Scientist: The target is the molybdopterin synthase sulfur carrier subunit: MPEVTVRYWAAAKAAAGVAEEPFDAATLADALAAVRARHPGELTRVLRRCSFLIDGDPVGTRGHETVPLADGGTVEVLPPFAGG

The starting binder is this nanobody: AVQLQASGGGFVQPGGSLRLSCAASGFTDSIYNTGWFRQAPGKEREFVSAIRRSDGSTYYADSVKGRFTISRDNSKNTVYLQMNSLRAEDTATYYCAAQARVDDDSDGNIFVVYWGQGTQVTVSS

The predicted pose of the binder on its target:
């Protein structure tokens, strides 16, 4: 299972209570499911409007289950830049 | 899709000013936020400023508040970043980014980000 760092921006960081944290996940979908499981409250709500970067690259419209993660990779969680 | 073109970077003395432009084309009606990020060599990309399309609300990183101003011209699909009182630590590649809401064929909206090409800002005496 790849270990990835999930980095939270702005409202996502406030909701998570930390700037970043590690997860074991093979795909973006798995990482986000793990994030929701660890943070079932406000962060789960914030995630519904987030876009994501994988190692700096936008995910775009790809289904999250089709997005592989590399060991040591980074997922950035970008809530609406301007408050939503 | 949306295409973003960032421009206006350059070489400037400390205390100087620059204005960056981010021109959007394509399906620009899908854009709901536009913002600026920056990345200096050896550092992580950081948020600088953003503007909400619906009402023009603006947001700034603490490090740039009072010095940078984001604005827009919706008739040109262009967002501007006026950078005043520039400091050496503002040296970075500046990236324009847009957040768009895209209707998915199965489950309604998904939220995506588009990045523009970077424009270099160098502040040096």
């Amino acid at each position: 299972m790849p270990e990835v760092t999930v980095r939270y921006w702005a409202a996502a960081k406030a909701a998570a209570g930390v700037a970043e944290e590690p997860f074991d996940a093979a795909t973006l979908a798995d990482a986000l499911a793990a994030v929701r499981a660890r943070h079932p409250g406000e962060l789960t709500r914030v995630l519904r409007r987030c876009s994501f970067l994988i190692d700096g690259d936008p995910v775009g419209t790809r289904g999250h289950e089709t997005v592989p993660l590399a060991d040591g990779g980074t997922v950035e969680v970008l809530p609406p830049f301007a408050g939503g | 899709a949306v295409q973003l073109q960032a421009s206006g970077g350059g070489f400037v003395q400390p205390g100087g000013s620059l204005r960056l432009s981010c021109a959007a084309s394509g399906f620009t009606d899908s854009i709901y936020n536009t913002g600026w990020f920056r990345q200096a060599p050896g550092k992580e990309r950081e948020f600088v400023s953003a503007i909400r399309r619906s009402d023009g609300s603006t947001y700034y990183a603490d490090s740039v508040k009072g010095r940078f101003t984001i604005s827009r011209d919706n008739s040109k699909n262009t967002v501007y970043l006026q950078m005043n009182s520039l400091r050496a630590e503002d040296t970075a590649t500046y990236y324009c980014a847009a957040q768009a809401r895209v209707d998915d064929d199965s489950d309604g909206n998904i939220f995506v980000v588009y990045w523009g090409q970077g424009t270099q800002v160098t502040v040096s005496s």

All structures and binding effects here are computed rather than measured, so they may be mistaken.

The first mutant makes Q99F and V113L in the binder's CDR3, numbering sequentially along each chain. Q99 hydrogen-bonds to the backbone of target L78, P79 and F81, while V113 rests against target S51, P58 and L78. Would you expect these edits to loosen the binder's hold?

Colleague: Yes, the predicted hold is far looser, and no reliable pose emerges. Phenylalanine cannot make glutamine's side-chain hydrogen bonds, a plausible cause, though the two edits aren't separated. The starting design remains the reference, meaning the best so far and the one we edit.

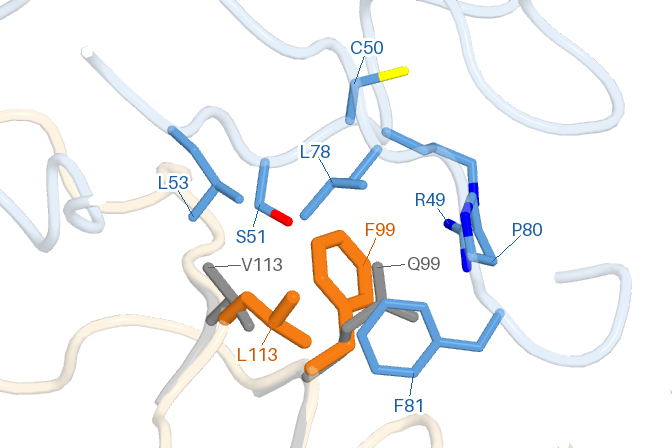
Q99F and V113L overlaid on the reference pose near target S51, L78 and F81, with old side chains gray, new ones orange and target residues blue. The close-ups each come from a single predicted structure, whose polar contacts are dashed; the text follows the consensus of the predictions, so the two can differ.

Scientist: Next come N33V in CDR1, Y59T in CDR2 and Q99F. N33 touches target F81 and A82, Y59 bonds to the backbone of target A82, and Q99 holds the backbone just before it. Does binding get worse or better?

Colleague: Worse, the prediction says, with an uncertain pose. All three edits alter residues along the target's C-terminal tail, so lost polar contacts there may be responsible.

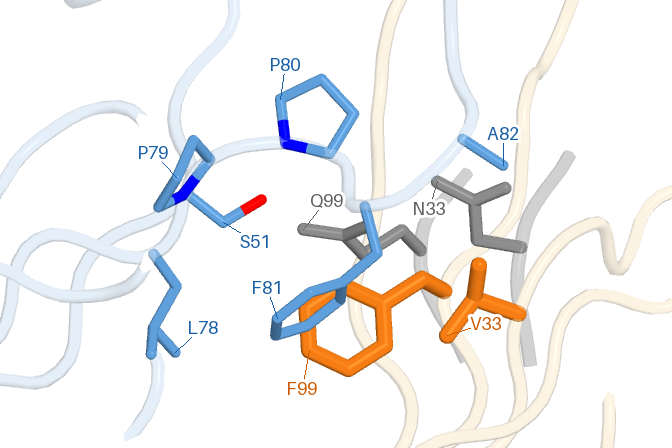
Q99F and N33V beside target P79, P80, F81 and A82.

Scientist: Take Q99I, V102P and V113L, all in CDR3. Q99 bonds to the target's tail, V102 only grazes target T61, and V113 meets target S51, P58 and L78. Hypothetically, would these make the binder worse or better?

Colleague: Worse, as modelled, and the new contacts are unclear. Isoleucine also gives up glutamine's hydrogen bonds, and proline may constrain the loop, but no single edit can be blamed.

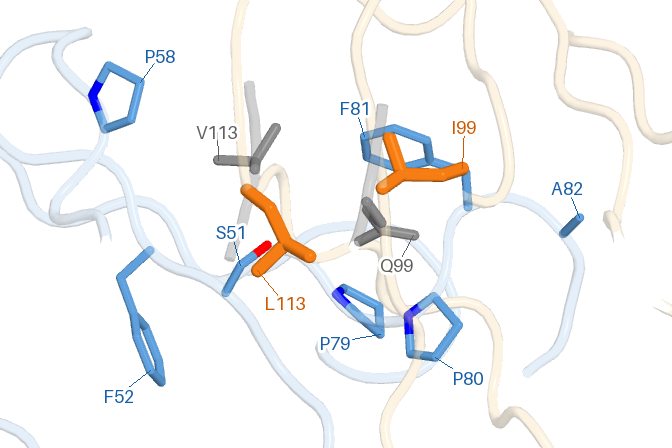
V113L and Q99I overlaid on the reference pose near target S51, P58, P80 and F81.

Scientist: Binder V112 in CDR3 lies against G60 in a target loop. Would you expect V112H alone to loosen the hold?

Colleague: Yes, it is predicted to loosen. There's no dependable pose to inspect, but a larger, more polar ring may fit poorly so close to the target's backbone.

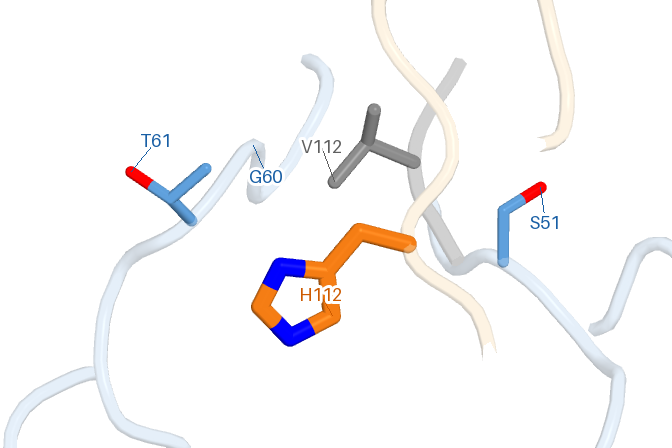
V112H beside target S51, G60 and T61.

Scientist: Now N33A, Q99P and V113L. N33 contacts target F81 and A82, Q99 bonds to the tail's backbone, and V113 sits by target P58 and L78. Can you tell me whether binding gets worse or better?

Colleague: Most likely worse, going by the prediction, which leaves the placement unsettled. Proline could both remove hydrogen bonds and distort CDR3. Every mutant replacing Q99 so far loses ground, though always with other edits present.

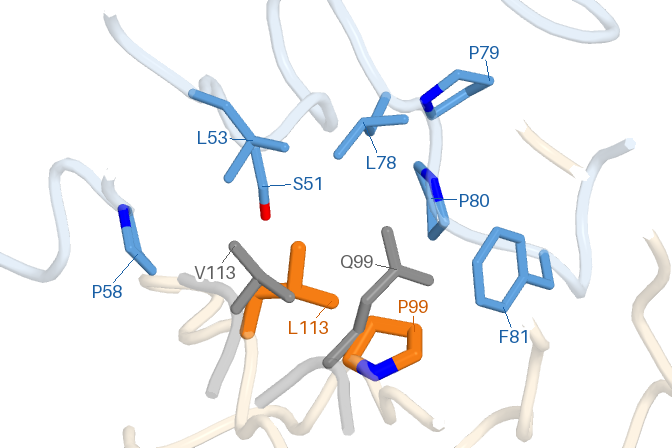
Q99P and V113L near target S51, P58, L78 and F81.

Scientist: Binder Y32 in CDR1 leans on target P80, while N33 and CDR2's A50 both meet target F81 and A82. Would Y32W, N33Y and A50L make a worse binder or a better one?

Colleague: A worse one in the prediction, without a trustworthy pose. Each edit adds bulk, so together they may crowd the space the tail occupies.

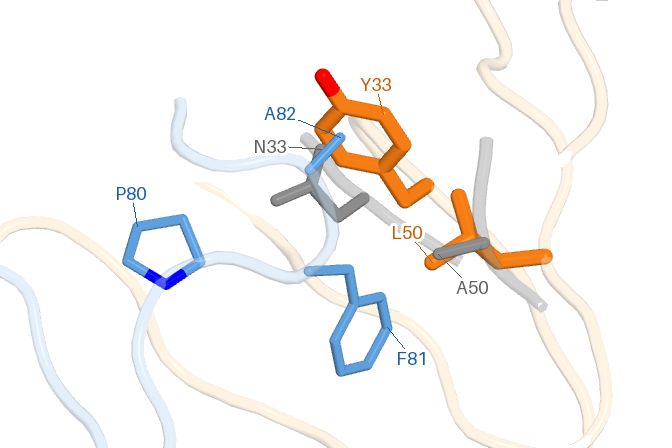
N33Y and A50L beside target P80, F81 and A82.

Scientist: Binder N33, against target F81 and A82, now changes alone. Would you expect N33D to loosen the hold?

Colleague: No, the predicted hold is far tighter, and this mutant becomes the reference. D33 keeps the packing and adds hydrogen bonds to the backbone of target F81 and A82. Binder R52 shifts its backbone bond from target A82 to G83, and binder V113 gains contact with target F81. Aspartate is about asparagine's size, but both its side-chain oxygens accept hydrogen bonds, which probably suits the tail's backbone NH groups.

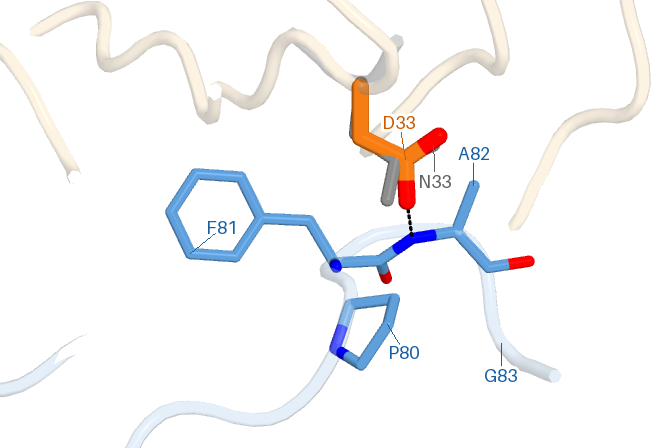
N33D beside target P80, F81, A82 and G83.

Scientist: Then come Y32E and R52V. Y32 rests on target P80. R52, in CDR2, touches target A82 and bonds to G83, but also sits near the like-charged target R49. Does binding get worse or better?

Colleague: Far worse, by prediction, with no clear pose. Any relief from charge repulsion seems outweighed by giving up the aromatic ring, arginine's hydrogen bond, or both.

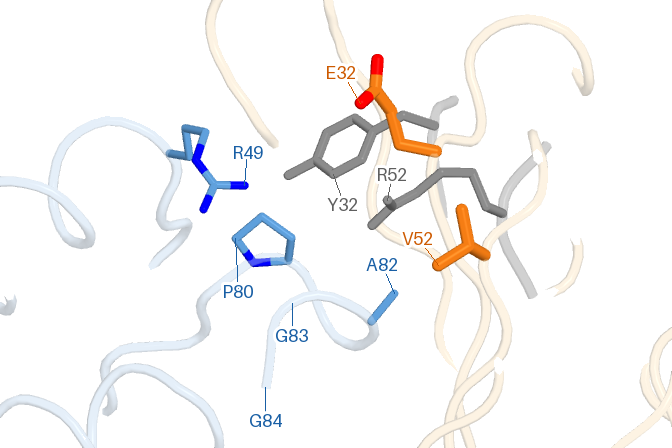
R52V and Y32E near target R49, P80, A82 and G83.

Scientist: Binder D33 bonds to the backbone of target F81 and A82, and binder R52 to that of target G83. Hypothetically, would D33W with R52L be worse at binding or better?

Colleague: Much worse, as computed, and the binder can't be placed reliably. Two hydrophobic side chains probably can't replace the charged pair that holds the tail's backbone.

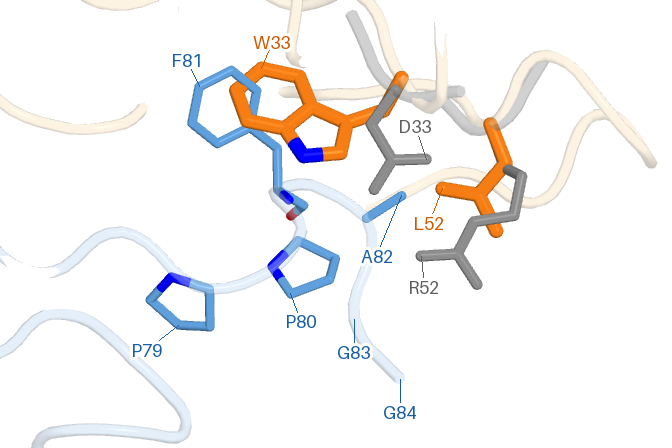
D33W and R52L overlaid on the reference pose near target F81, A82 and G83.

Scientist: In the reference, binder Y59 simply packs against target A82, and binder V113 touches target S51, P58, L78 and F81. Would you expect Y59L with V113L to loosen the hold?

Colleague: No, it is predicted to tighten, and both edits join D33 in the reference. L59 still meets target A82, L113 now lies against target L53 and F81, and binder F37 picks up target L78, although binder V112 loses target T61. The longer side chain at 113 may fill this hydrophobic patch better, but either edit could supply the gain. It also suggests that V113L wasn't the main problem when combined with Q99 edits.

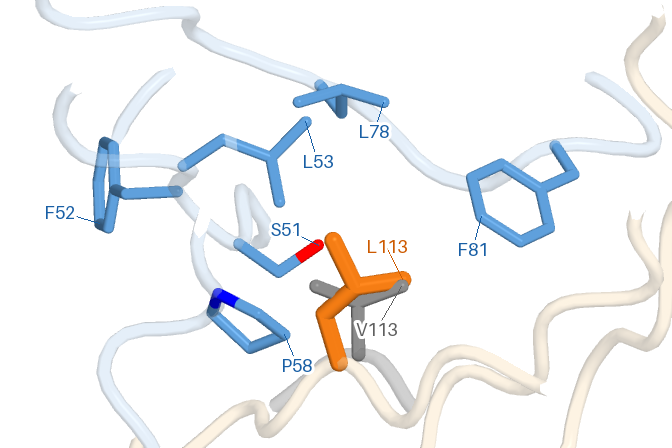
V113L among target S51, L53, P58, L78 and F81.

Scientist: Next are Y32R and G35Y in CDR1. Y32 sits on target P80, and G35 scarcely reaches target F81. Can you tell me which way binding goes?

Colleague: It is expected to get far worse, with the pose in doubt. Tyrosine in place of glycine may take room that target F81 needs, and arginine may be repelled by target R49.

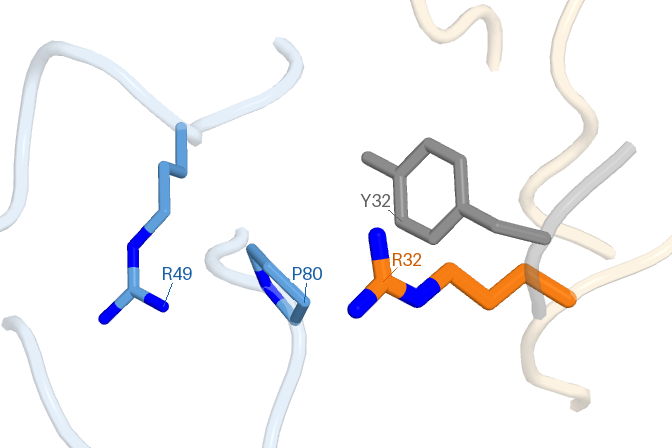
Y32R beside target R49 and P80.

Scientist: Binder D107, N109 and I110 in CDR3 have no consistent target contact in the reference. Would D107T, N109Y and I110S make the binder worse or better?

Colleague: Better, as modelled, so all three enter the reference. Y109 nestles among target L32, L47, R48, F52 and H64, mostly helical residues, and hydrogen-bonds to target R36. S110 bonds to the backbone of target R48, partly through its own backbone, while T107 makes no lasting contact. Binder Y32 also gains a hydrogen bond to target R49. Tyrosine seems suited to a site offering both nonpolar surface and a polar partner, though its share isn't isolated.

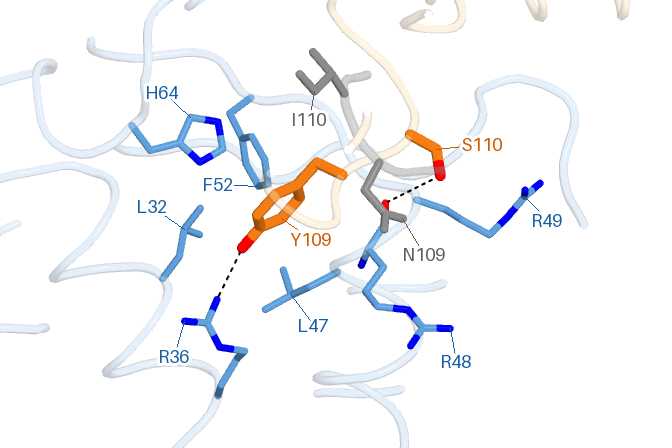
N109Y and I110S among target L32, R36, L47, R48, F52 and H64.

Scientist: Binder A50 touches target F81 and A82, and binder A97 in CDR3 touches the same F81. Would you expect A50M with A97V to loosen the hold?

Colleague: Yes, the predicted hold loosens greatly, and no convincing pose remains. These alanines probably leave room for the target's phenylalanine, which either larger side chain might obstruct.

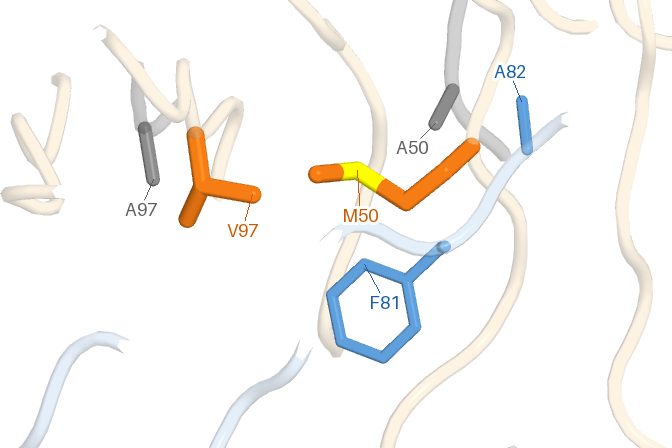
A50M and A97V beside target F81 and A82.

Scientist: Now A50V with L113Q. A50 lies against target F81 and A82, and L113 against target L53, P58 and F81. Does binding get worse or better?

Colleague: Far worse, according to the prediction, with the contacts unresolved. Valine may crowd the tail, while glutamine brings a polar amide to a hydrophobic patch. Either could account for it.

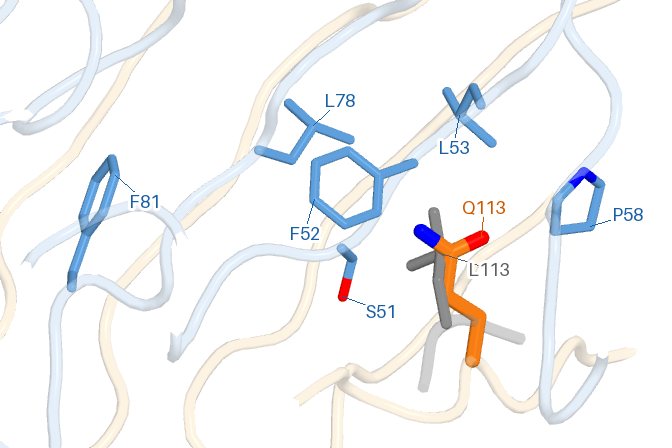
L113Q among target L53, P58, L78 and F81.

Scientist: Binder D29 in CDR1 has no regular partner on the target. Hypothetically, would D29S make binding worse or better?

Colleague: Neither, as predicted binding stays about the same. S29 finds no regular partner either, which probably explains why removing the charge matters so little. The reference keeps D29.

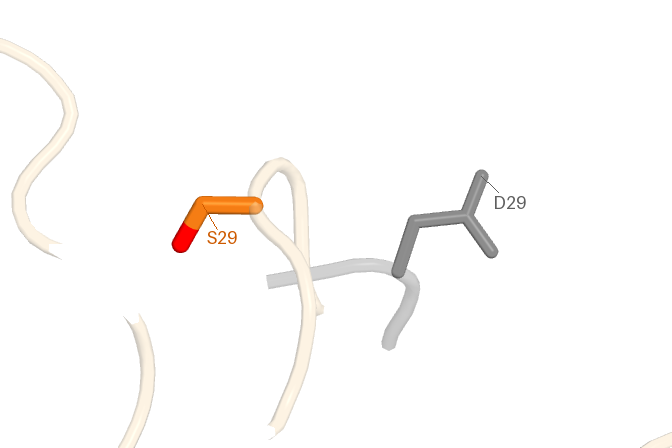
D29S with the old binder overlaid on the new pose and no target residue near enough to draw.

Scientist: Consider R52P, A98F and Q99E. R52 holds target A82 and G83, A98 in CDR3 just brushes target F81, and Q99 now bonds to target S51 as well as the tail's backbone. Would you expect a looser hold?

Colleague: Yes, far looser in the prediction, with no settled pose. Proline lacks arginine's reach, phenylalanine adds bulk, and glutamate lacks the amide that lets glutamine donate hydrogen bonds to backbone carbonyls. Any of these could contribute.

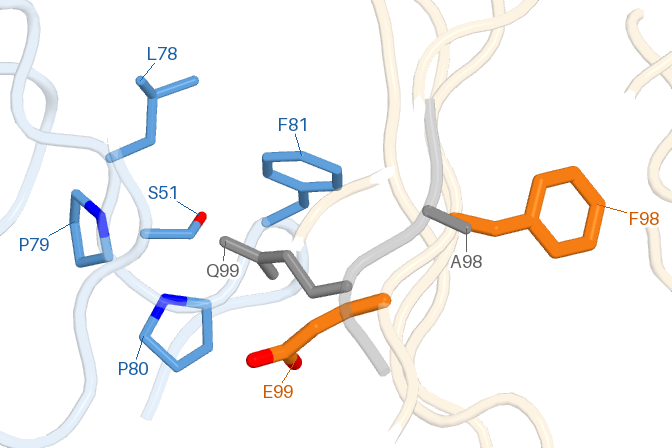
Q99E and A98F overlaid on the reference pose near target S51, L78, P79 and F81.

Scientist: Binder Y32 rests on target P80 and bonds to target R49, while binder I51 in CDR2 hardly meets target A82. Can you tell me whether Y32R with I51L binds worse or better?

Colleague: Far worse, as computed. R32 has no stable target contact, and L51 still only skims target A82. Binder S110 also loses a hydrogen bond to target R48, and binder W115 loses target L53. Trading the ring for a positive charge near target R49 looks the likelier cause, though I51L can't be excluded.

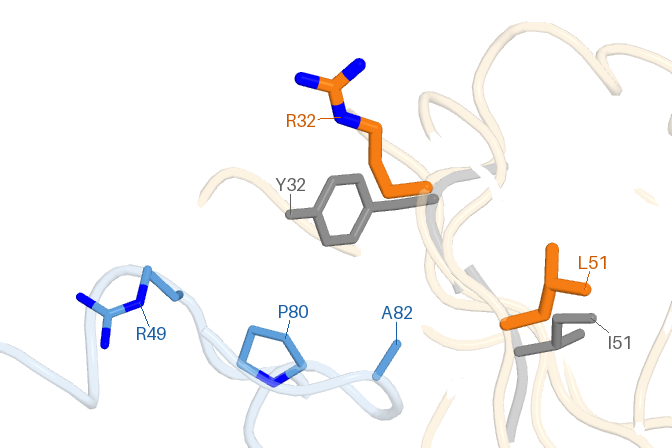
Y32R and I51L near target R49, P80 and A82.

Scientist: What about A50V alone, where the binder's alanine meets target F81 and A82? Would that be worse at binding or better?

Colleague: Far worse, the prediction says, and it offers no reliable pose. Here the loss belongs to one edit, suggesting that even valine is too bulky beside the tail. That fits the leucine and methionine mutants too, and leaves the effect of L113Q unknown.

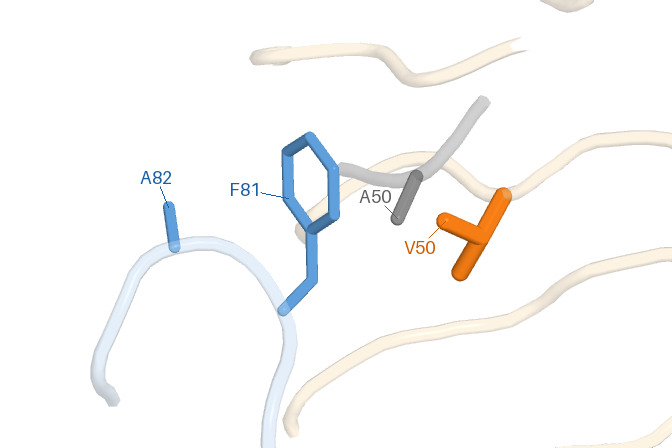
A50V beside target F81 and A82.

Scientist: Which design comes out best overall?

Colleague: The reference carrying N33D, Y59L, D107T, N109Y, I110S and V113L. It is predicted to bind far better than the start, with a confidently modelled interface. Its sequence is: AVQLQASGGGFVQPGGSLRLSCAASGFTDSIYDTGWFRQAPGKEREFVSAIRRSDGSTLYADSVKGRFTISRDNSKNTVYLQMNSLRAEDTATYYCAAQARVDDDSTGYSFVLYWGQGTQVTVSS

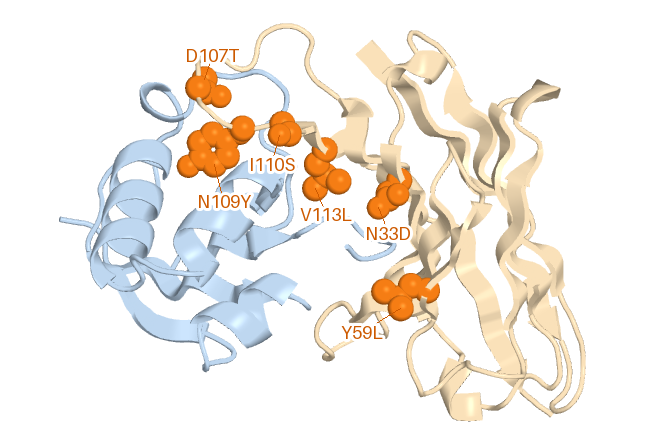
The whole final complex, with the target pale blue, the binder pale orange and side chains that differ from the start as orange spheres.

Scientist: So what does this target want from a binder?

Colleague: The predictions favor polar side chains that grip the backbone of its tail: an acceptor, aspartate, at binder position 33, glutamine at 99 and arginine at 52. Only the aspartate's benefit is shown by a lone edit. Around target F81 they favor small binder residues, most clearly A50 and probably A97 and G35.

They also favor hydrophobic cover, with binder L113 and W115 over target L53 and P58, and binder L59 against target A82. Tyrosine appears to suit binder position 32, beside target P80 and R49, and position 109, where it reaches the target's helices next to binder S110. In the framework, F37 and F47 cover target W9 and E44 forms a salt bridge with target R7, though no edit tests these or W115.

The changes to avoid, on these predictions, are added bulk beside the tail, loss of its hydrogen-bond partners, histidine at binder position 112 and probably a charged residue at binder position 32.